Designing a minibinder against SecB

How does a small protein grip a β-sheet where greasy side chains lie among charged ones? Covering hydrocarbon is generally favorable, but taking water away from a charge is costly unless a new partner replaces it. This site on SecB, a protein-export chaperone from Gammaproteobacteria, poses that problem.

The target sequence is: MRLTLHSTKVLNLSLKQHGVPEEVGNADVWIPESLPSDEKVESKFALNHTAAYAEDSSRAFAIIFDFSTVLPEQSLELELEYLAEFKTDEDISDEFKQSGFPKVNAPAIAFPYLRAFISNLLLSGGHNPVLLPSINFAARNAERDN

The 74-residue starting binder is: NREADEIRRSVRLAARLLALRLRERAARGERRGRGRRRMVLEPPNGQTLPVDFDFTYYVDENGLFNVDIEPTIQ

The predicted pose of the binder on its target:
């Protein structure tokens, strides 16, 4: 079985900057304090995905990522729904749907594109880019199996 | 609960994919439509979710895309 990443597409995107107050009378520009250089602030993210199979497609399927993060150093909140469409060189069976191909291989193939998109989005939006850490999708899949 | 959240998330994501496909159809000139689309979803917990999506869509007089999608988990 061969998987080909056919395309990627943003389905939904929300980028919000918090903590810049509006001018109200004696208004101040709110800029979050920079953290001390010797202090680490944990940035948290949630990444989930779903495989989707349309009844009229025998050799294509989708991995849809649901990503969210809060970047406190930048006062940013980012939510992203990211589509990765795959083609297969054989018909998709029920056995395939339960295999590591959609559960491990496909998300692992698509993740570098998602990671790069996030960094480029932040950079292009005038913010400091971030790179998500490497993710072991095989390990994540094993943990979710009951 | 975590399982219910994963089901709701998967259904939401699939609905957004369907909305994208319907918007593409509208952009090609089918400016309104209704129907039902079945998808099989595989959330990360390994549950198989056959879902029927009943939909309607139209492009209004201002050119804005409007869509309503109602999922039914089978």
């Amino acid at each position: 079985m061969r998987l080909t990443l056919h395309s990627t597409k943003v389905l939904n995107l929300s980028l919000k900057q918090h903590g810049v107050p509006e001018e109200v009378g004696n208004a101040d520009v709110w800029i979050p304090e920079s953290l001390p250089s010797d202090e680490k602030v944990e940035s948290k993210f949630a990444l989930n995905h779903t495989a989707a199979y349309a009844e009229d497609s025998s050799r294509a399927f989708a991995i849809i990522f649901d990503f969210s993060t809060v970047l406190p150093e930048q006062s940013l909140e980012l939510e992203l729904e990211y589509l990765a469409e795959f083609k297969t060189d054989e018909d998709i069976s029920d056995e395939f749907k339960q295999s590591g191909f959609p559960k491990v291989n496909a998300p692992a193939i698509a993740f570098p594109y998602l990671r790069a998109f996030i960094s480029n989005l932040l950079l292009s939006g005038g913010h400091n880019p971030v790179l998500l850490p490497s993710i072991n999708f095989a390990a994540r899949n094993a943990e979710r199996d009951n | 609960n975590r399982e219910a959240d994963e089901i709701r998330r998967s259904v939401r994501l699939a609905a957004r994919l369907l909305a994208l496909r319907l918007r593409e159809r509208a952009a090609r000139g089918e400016r309104r439509g209704r129907g039902r689309r079945r998808m099989v979803l595989e959330p990360p917990n390994g549950q198989t979710l056959p879902v029927d999506f009943d939909f309607t869509y139209y492009v209004d007089e201002n050119g804005l895309f409007n869509v309503d999608i109602e999922p039914t988990i089978q």

All structures and outcomes here come from computation, and none from measurement.

The binder lays its first helix across the sheet, with L13 and L17 against target I64 and several arginines reaching toward acidic residues. Its first strand pairs with the sheet's edge, binder V40 and E42 making backbone hydrogen bonds to target Y53 and A51. Each round makes a change to the current lead, initially this design.

Binder R37, on the strand, forms a salt bridge with target D56. If we make R37->L, do we lose affinity? No, we are predicted to gain a great deal, and the variant becomes the current lead. Leucine rests against D56, while binder R21 leaves target E85 to take over the salt bridge and binder M39 settles against target A54. The benefit may come from this rearrangement, which adds nonpolar contact while D56 keeps a charged partner.

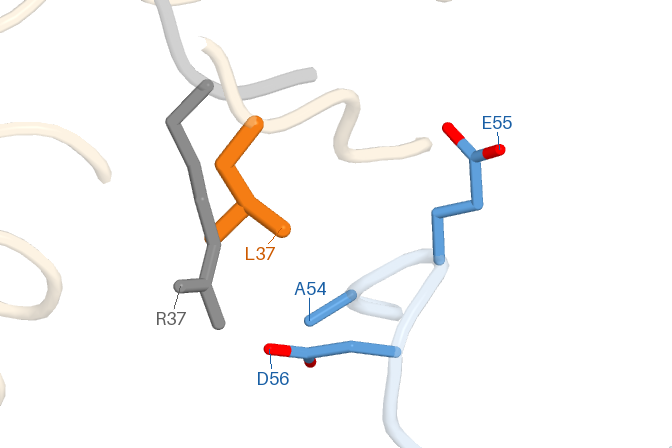
R37->L beside target A54, E55 and D56, with the old side chain in gray, the new in orange and target residues in blue. Dashes in these pictures mark polar contacts in a single prediction; the text counts only contacts that most of the models share.

Farther along the strand, binder L41 sits against target A52. Which binds more tightly, the L41->R variant or the current lead? The lead does, by a wide predicted margin. The variant cannot be placed reliably on the target, so its contacts are unknown. Plausibly, alanine's methyl group suits a hydrocarbon neighbor and offers nothing to a charge.

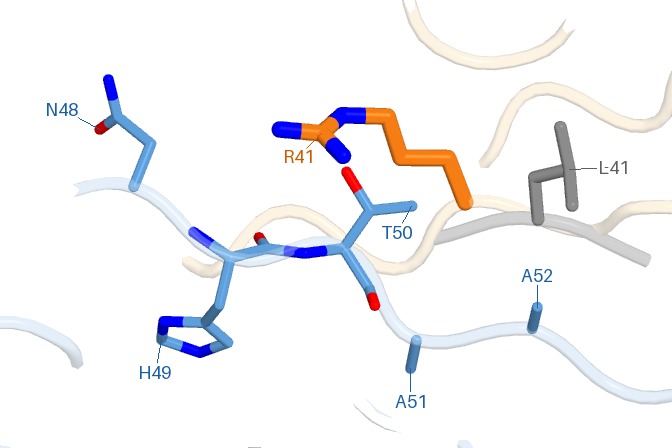
L41->R, overlaid on the earlier design's pose, with target N48 through A52.

On the helix, binder R16 touches target N12 and pairs with target E81. Would you expect R16->Q to improve, impair or maintain binding? It likely impairs it severely, and the change is dropped. No dependable bound structure emerges. Glutamine can hydrogen-bond but has no charge, so losing the attraction to E81 is a reasonable suspect.

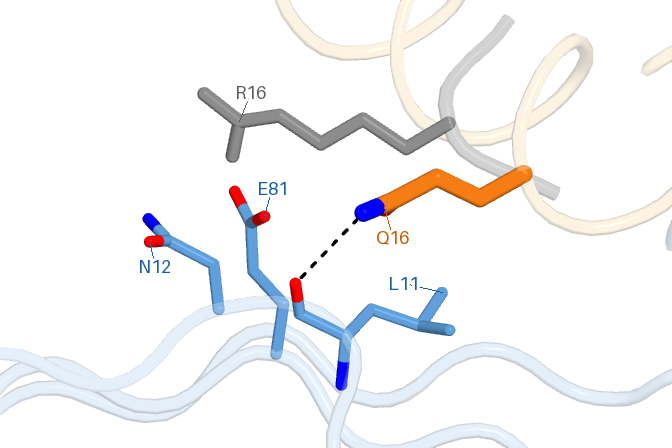
R16->Q with target L11, N12 and E81.

Binder R9, early in the helix, makes a salt bridge with target D66. How would you rate R9->K as a change to binding? Very harmful, most likely, so arginine stays. Lysine keeps the salt bridge and also lies against D66, so the contacts do not explain the drop.

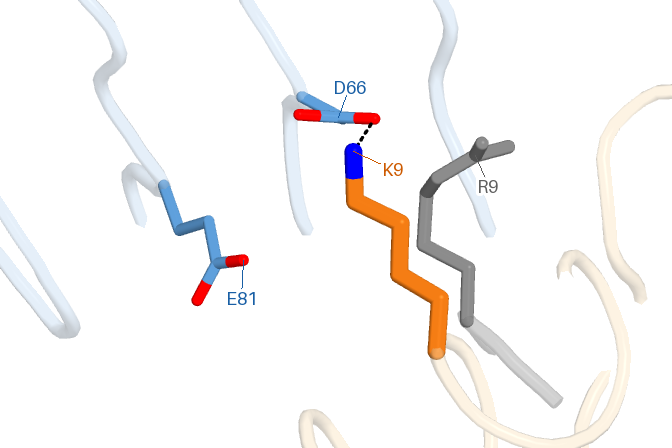
R9->K with target D66 and E81.

In mid-helix, binder L17 covers target I64 and L83. If L17->Y were made, would binding suffer? No, it is predicted to improve, and tyrosine joins the lead. The ring keeps both contacts, reaches target A62 and E85, and hydrogen-bonds to E85. Tyrosine seems suited to the rim of a greasy patch, where its ring can cover hydrocarbon while its hydroxyl meets an acid.

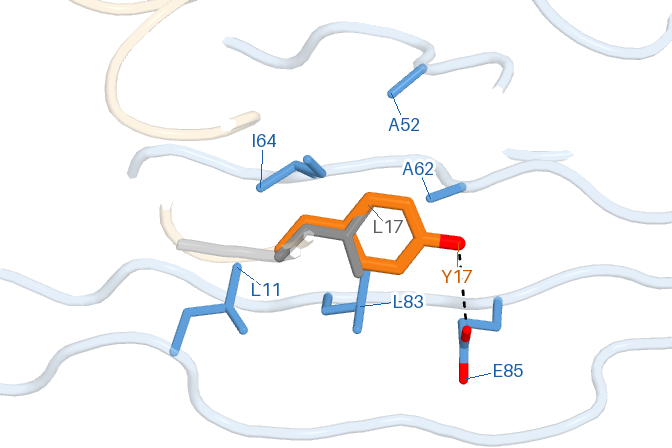
L17->Y among target A62, I64, L83 and E85.

In this new lead, binder R16 lies against target L11 and N12 and still pairs with E81. If we make R16->Q here, do we lose affinity? Yes, predicted affinity falls steeply, and R16 is retained. This time there is a structure to read: glutamine touches L11 but loses N12 and the salt bridge. Binder R9 picks up E81, while binder E24 ends up near the like charge of target E85. Two large losses in different backgrounds suggest that the arginine's own pairing with E81 matters.

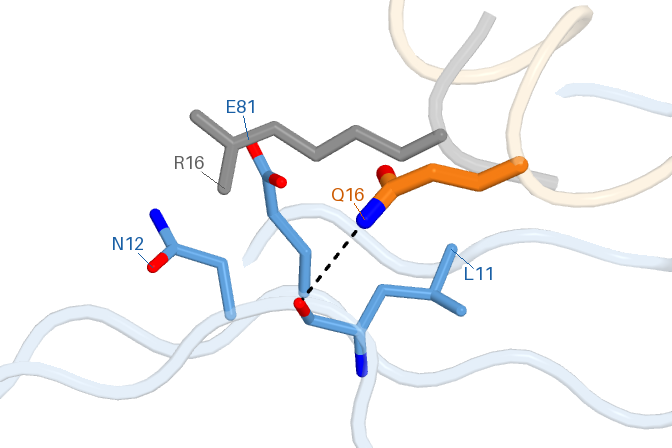
R16->Q in the tyrosine-bearing binder, with target L11, N12 and E81.

Binder P43, at the strand's end, only grazes target H49 and T50. Between P43->L and the current lead, which holds the target more tightly? The variant is predicted to, and it is carried forward. The backbone of L43 hydrogen-bonds to target R144, and neighboring E42 trades contacts with target Y53 and Q98 for salt bridges to K103 and R144. Proline's ring restricts the backbone, so releasing it may let this segment settle differently.

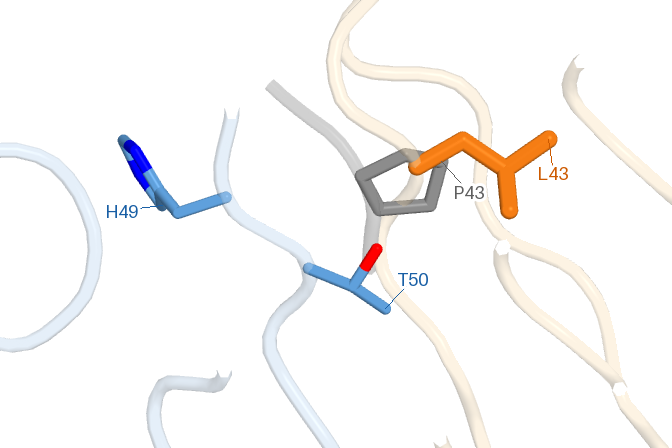
P43->L with target H49 and T50.

Binder R25, late in the helix, just brushes target D56. Does R25->A improve, impair or maintain binding? It likely maintains it, and the lead is unchanged. Alanine makes no lasting contact with the target, which suggests that the arginine contributes little there.

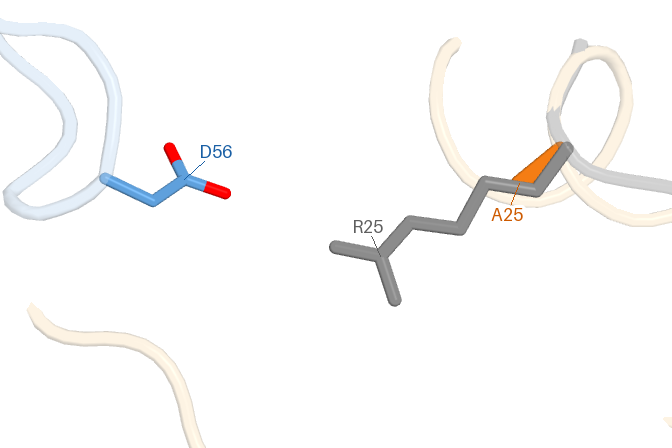
R25->A near target D56.

How would you rate R25->Q, which replaces that same glancing contact with a neutral, polar side chain? Its predicted effect is negligible, and it is not adopted. Glutamine also finds no steady partner, and binder R21 loses a hydrogen bond to target S57 at no evident cost. Position 25 appears to lie outside the working interface.

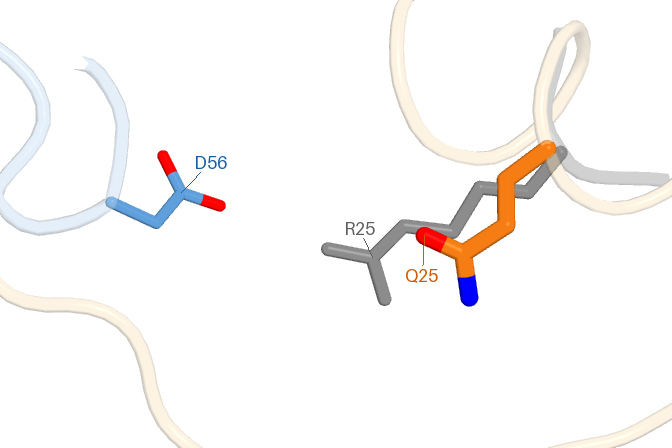
R25->Q near target D56.

Binder L20, on the helix, leans on target K9. Would binding suffer with L20->N? No, it is expected to hold steady, and the lead keeps leucine. Asparagine hydrogen-bonds to K9 and touches target L11 as well. Lysine has a hydrocarbon stem and a charged tip, which may be why either kind of neighbor serves.

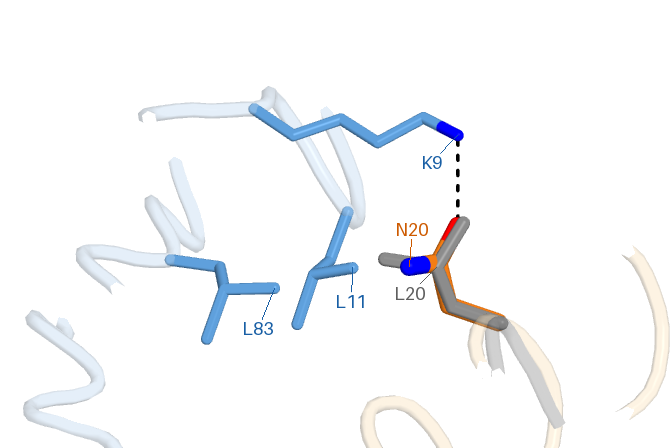
L20->N with target K9, L11 and L83.

Binder L43 holds target R144 through its backbone. If we make L43->R, do we give up affinity? Yes, computed affinity falls, so leucine remains. Arginine only skims target H49, T50 and R144, the backbone bond is gone, and binder S10 loses its hold on T50. A positive charge near R144 may unsettle this corner, so removing proline is probably only part of what the position needs.

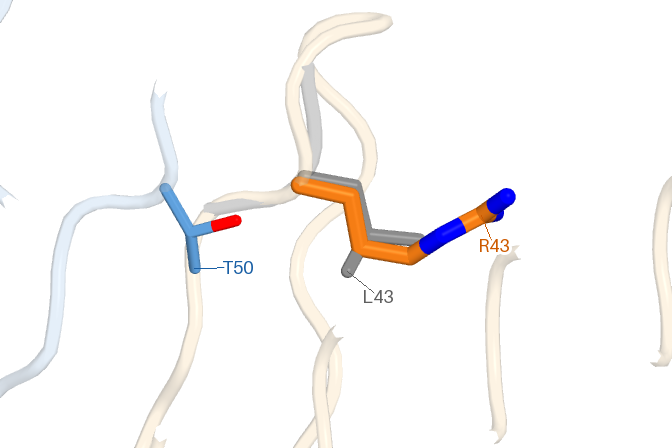
L43->R with target T50.

Return to binder L41, resting on target A52. Which binds more tightly, the L41->H variant or the current lead? The prediction strongly favors the lead. Histidine still touches A52 and hydrogen-bonds to target T50, but binder S10 loses its own bond and contact with T50. Taken with the arginine result, this suggests that the spot needs a nonpolar side chain, even when a polar one finds a partner.

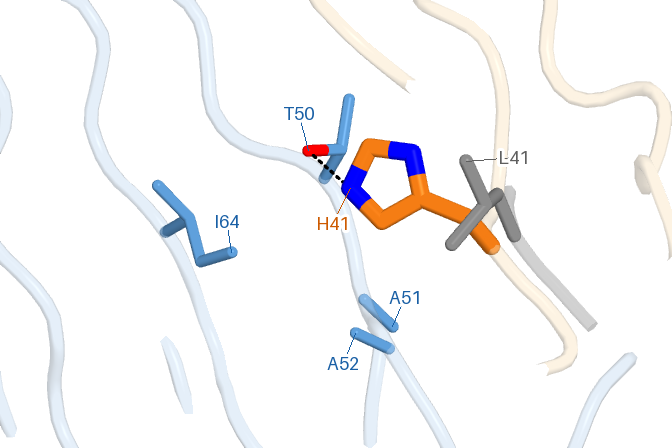
L41->H with target T50, A51, A52 and I64.

Binder R9 now both touches target D66 and pairs with its charge. Should R9->Y strengthen, weaken or preserve binding? It likely weakens it, and the change is set aside. Tyrosine stays against D66 and hydrogen-bonds to it and to target E81, while binder R16 slips off target L11. New hydrogen bonds evidently do not guarantee a better design.

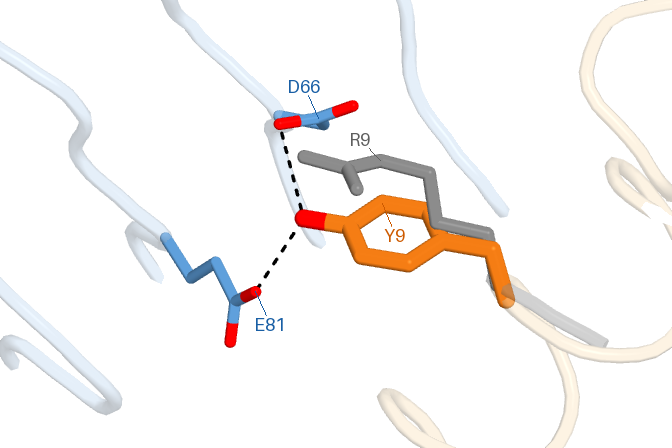
R9->Y with target D66 and E81.

On the strand, binder E42 forms salt bridges with target K103 and R144 and pairs its backbone with target A51. How would you rate E42->G for binding? Neutral, most likely, so the lead stands. The salt bridges vanish, as does the bond from binder L43 to R144, but glycine keeps the backbone pairing and binder V40 gains contact with target Y53. The bridges may be worth little, or the new packing may offset their loss.

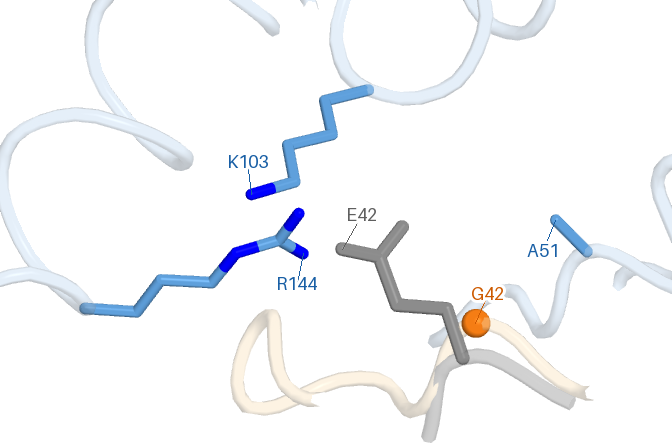
E42->G with target A51, K103 and R144.

The change R9->A cuts the binder side chain that pairs with target D66 down to a methyl group. Would binding suffer? No, it is predicted to stay about level, and the lead is kept. Alanine hardly reaches D66, so that salt bridge appears dispensable. Lysine and tyrosine therefore probably bring penalties of their own, though the contacts do not reveal what they are.

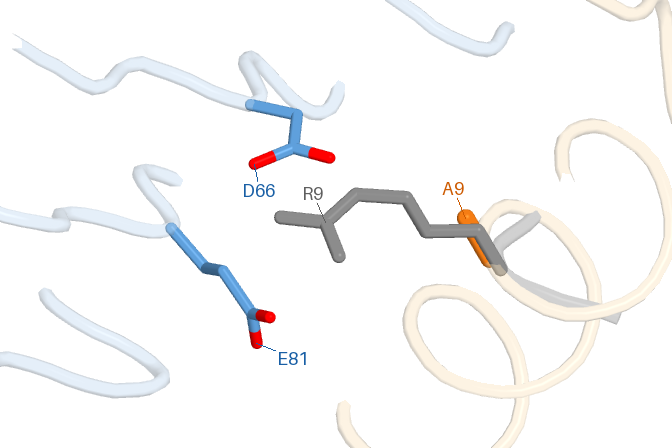
R9->A with target D66 and E81.

Binder R38, on the strand, lies against target E55 and hydrogen-bonds to it through the backbone. If we make R38->K, do we lose affinity? No, modelled affinity is kept, with no gain to displace the lead. Lysine reproduces the same contacts, as one might expect when the charge is conserved and the hydrogen bonds belong to the main chain.

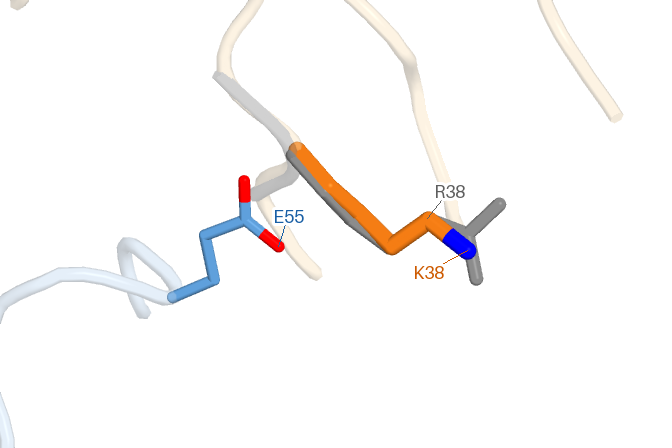
R38->K with target E55.

The best design overall carries R37->L + L17->Y + P43->L. It is predicted to bind far better than the start, with a confidently modelled interface.

Its sequence is: NREADEIRRSVRLAARYLALRLRERAARGERRGRGRLRMVLELPNGQTLPVDFDFTYYVDENGLFNVDIEPTIQ

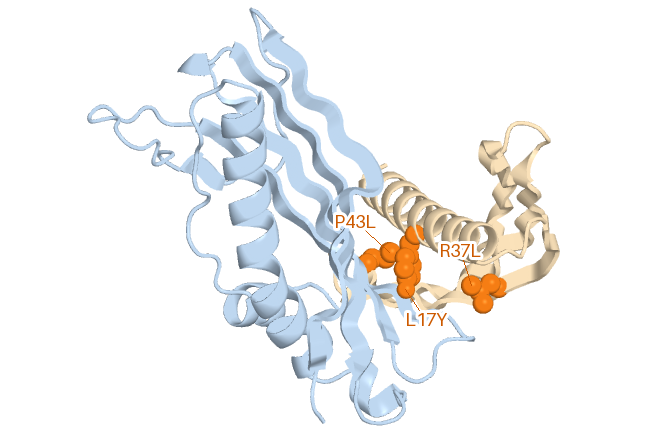
The whole final complex, with the target in pale blue, the binder in pale orange and the side chains changed from the start as orange spheres.

What, then, does SecB want from a binder? The predictions favor a strand that pairs its backbone with target A51, Y53 and E55 and carries leucines at three places: 37 beside target E55 and D56, 41 over target A52, and 43 near target R144. On the helix, they favor arginine at 16 to meet target E81, and tyrosine at 17 to cover target A62 and L83 while bonding to E85. Binder S10, L13 and R21 also make contacts in the model, though no round tests them directly.

The predictions leave some freedom at binder positions 20, 25, 38 and 42, and accept arginine or alanine at 9. They argue against lysine or tyrosine at 9, glutamine at 16, polar or charged side chains at 41, and proline or arginine at 43. More broadly, they favor close nonpolar packing and a few well-placed polar partners over collecting every available salt bridge or hydrogen bond.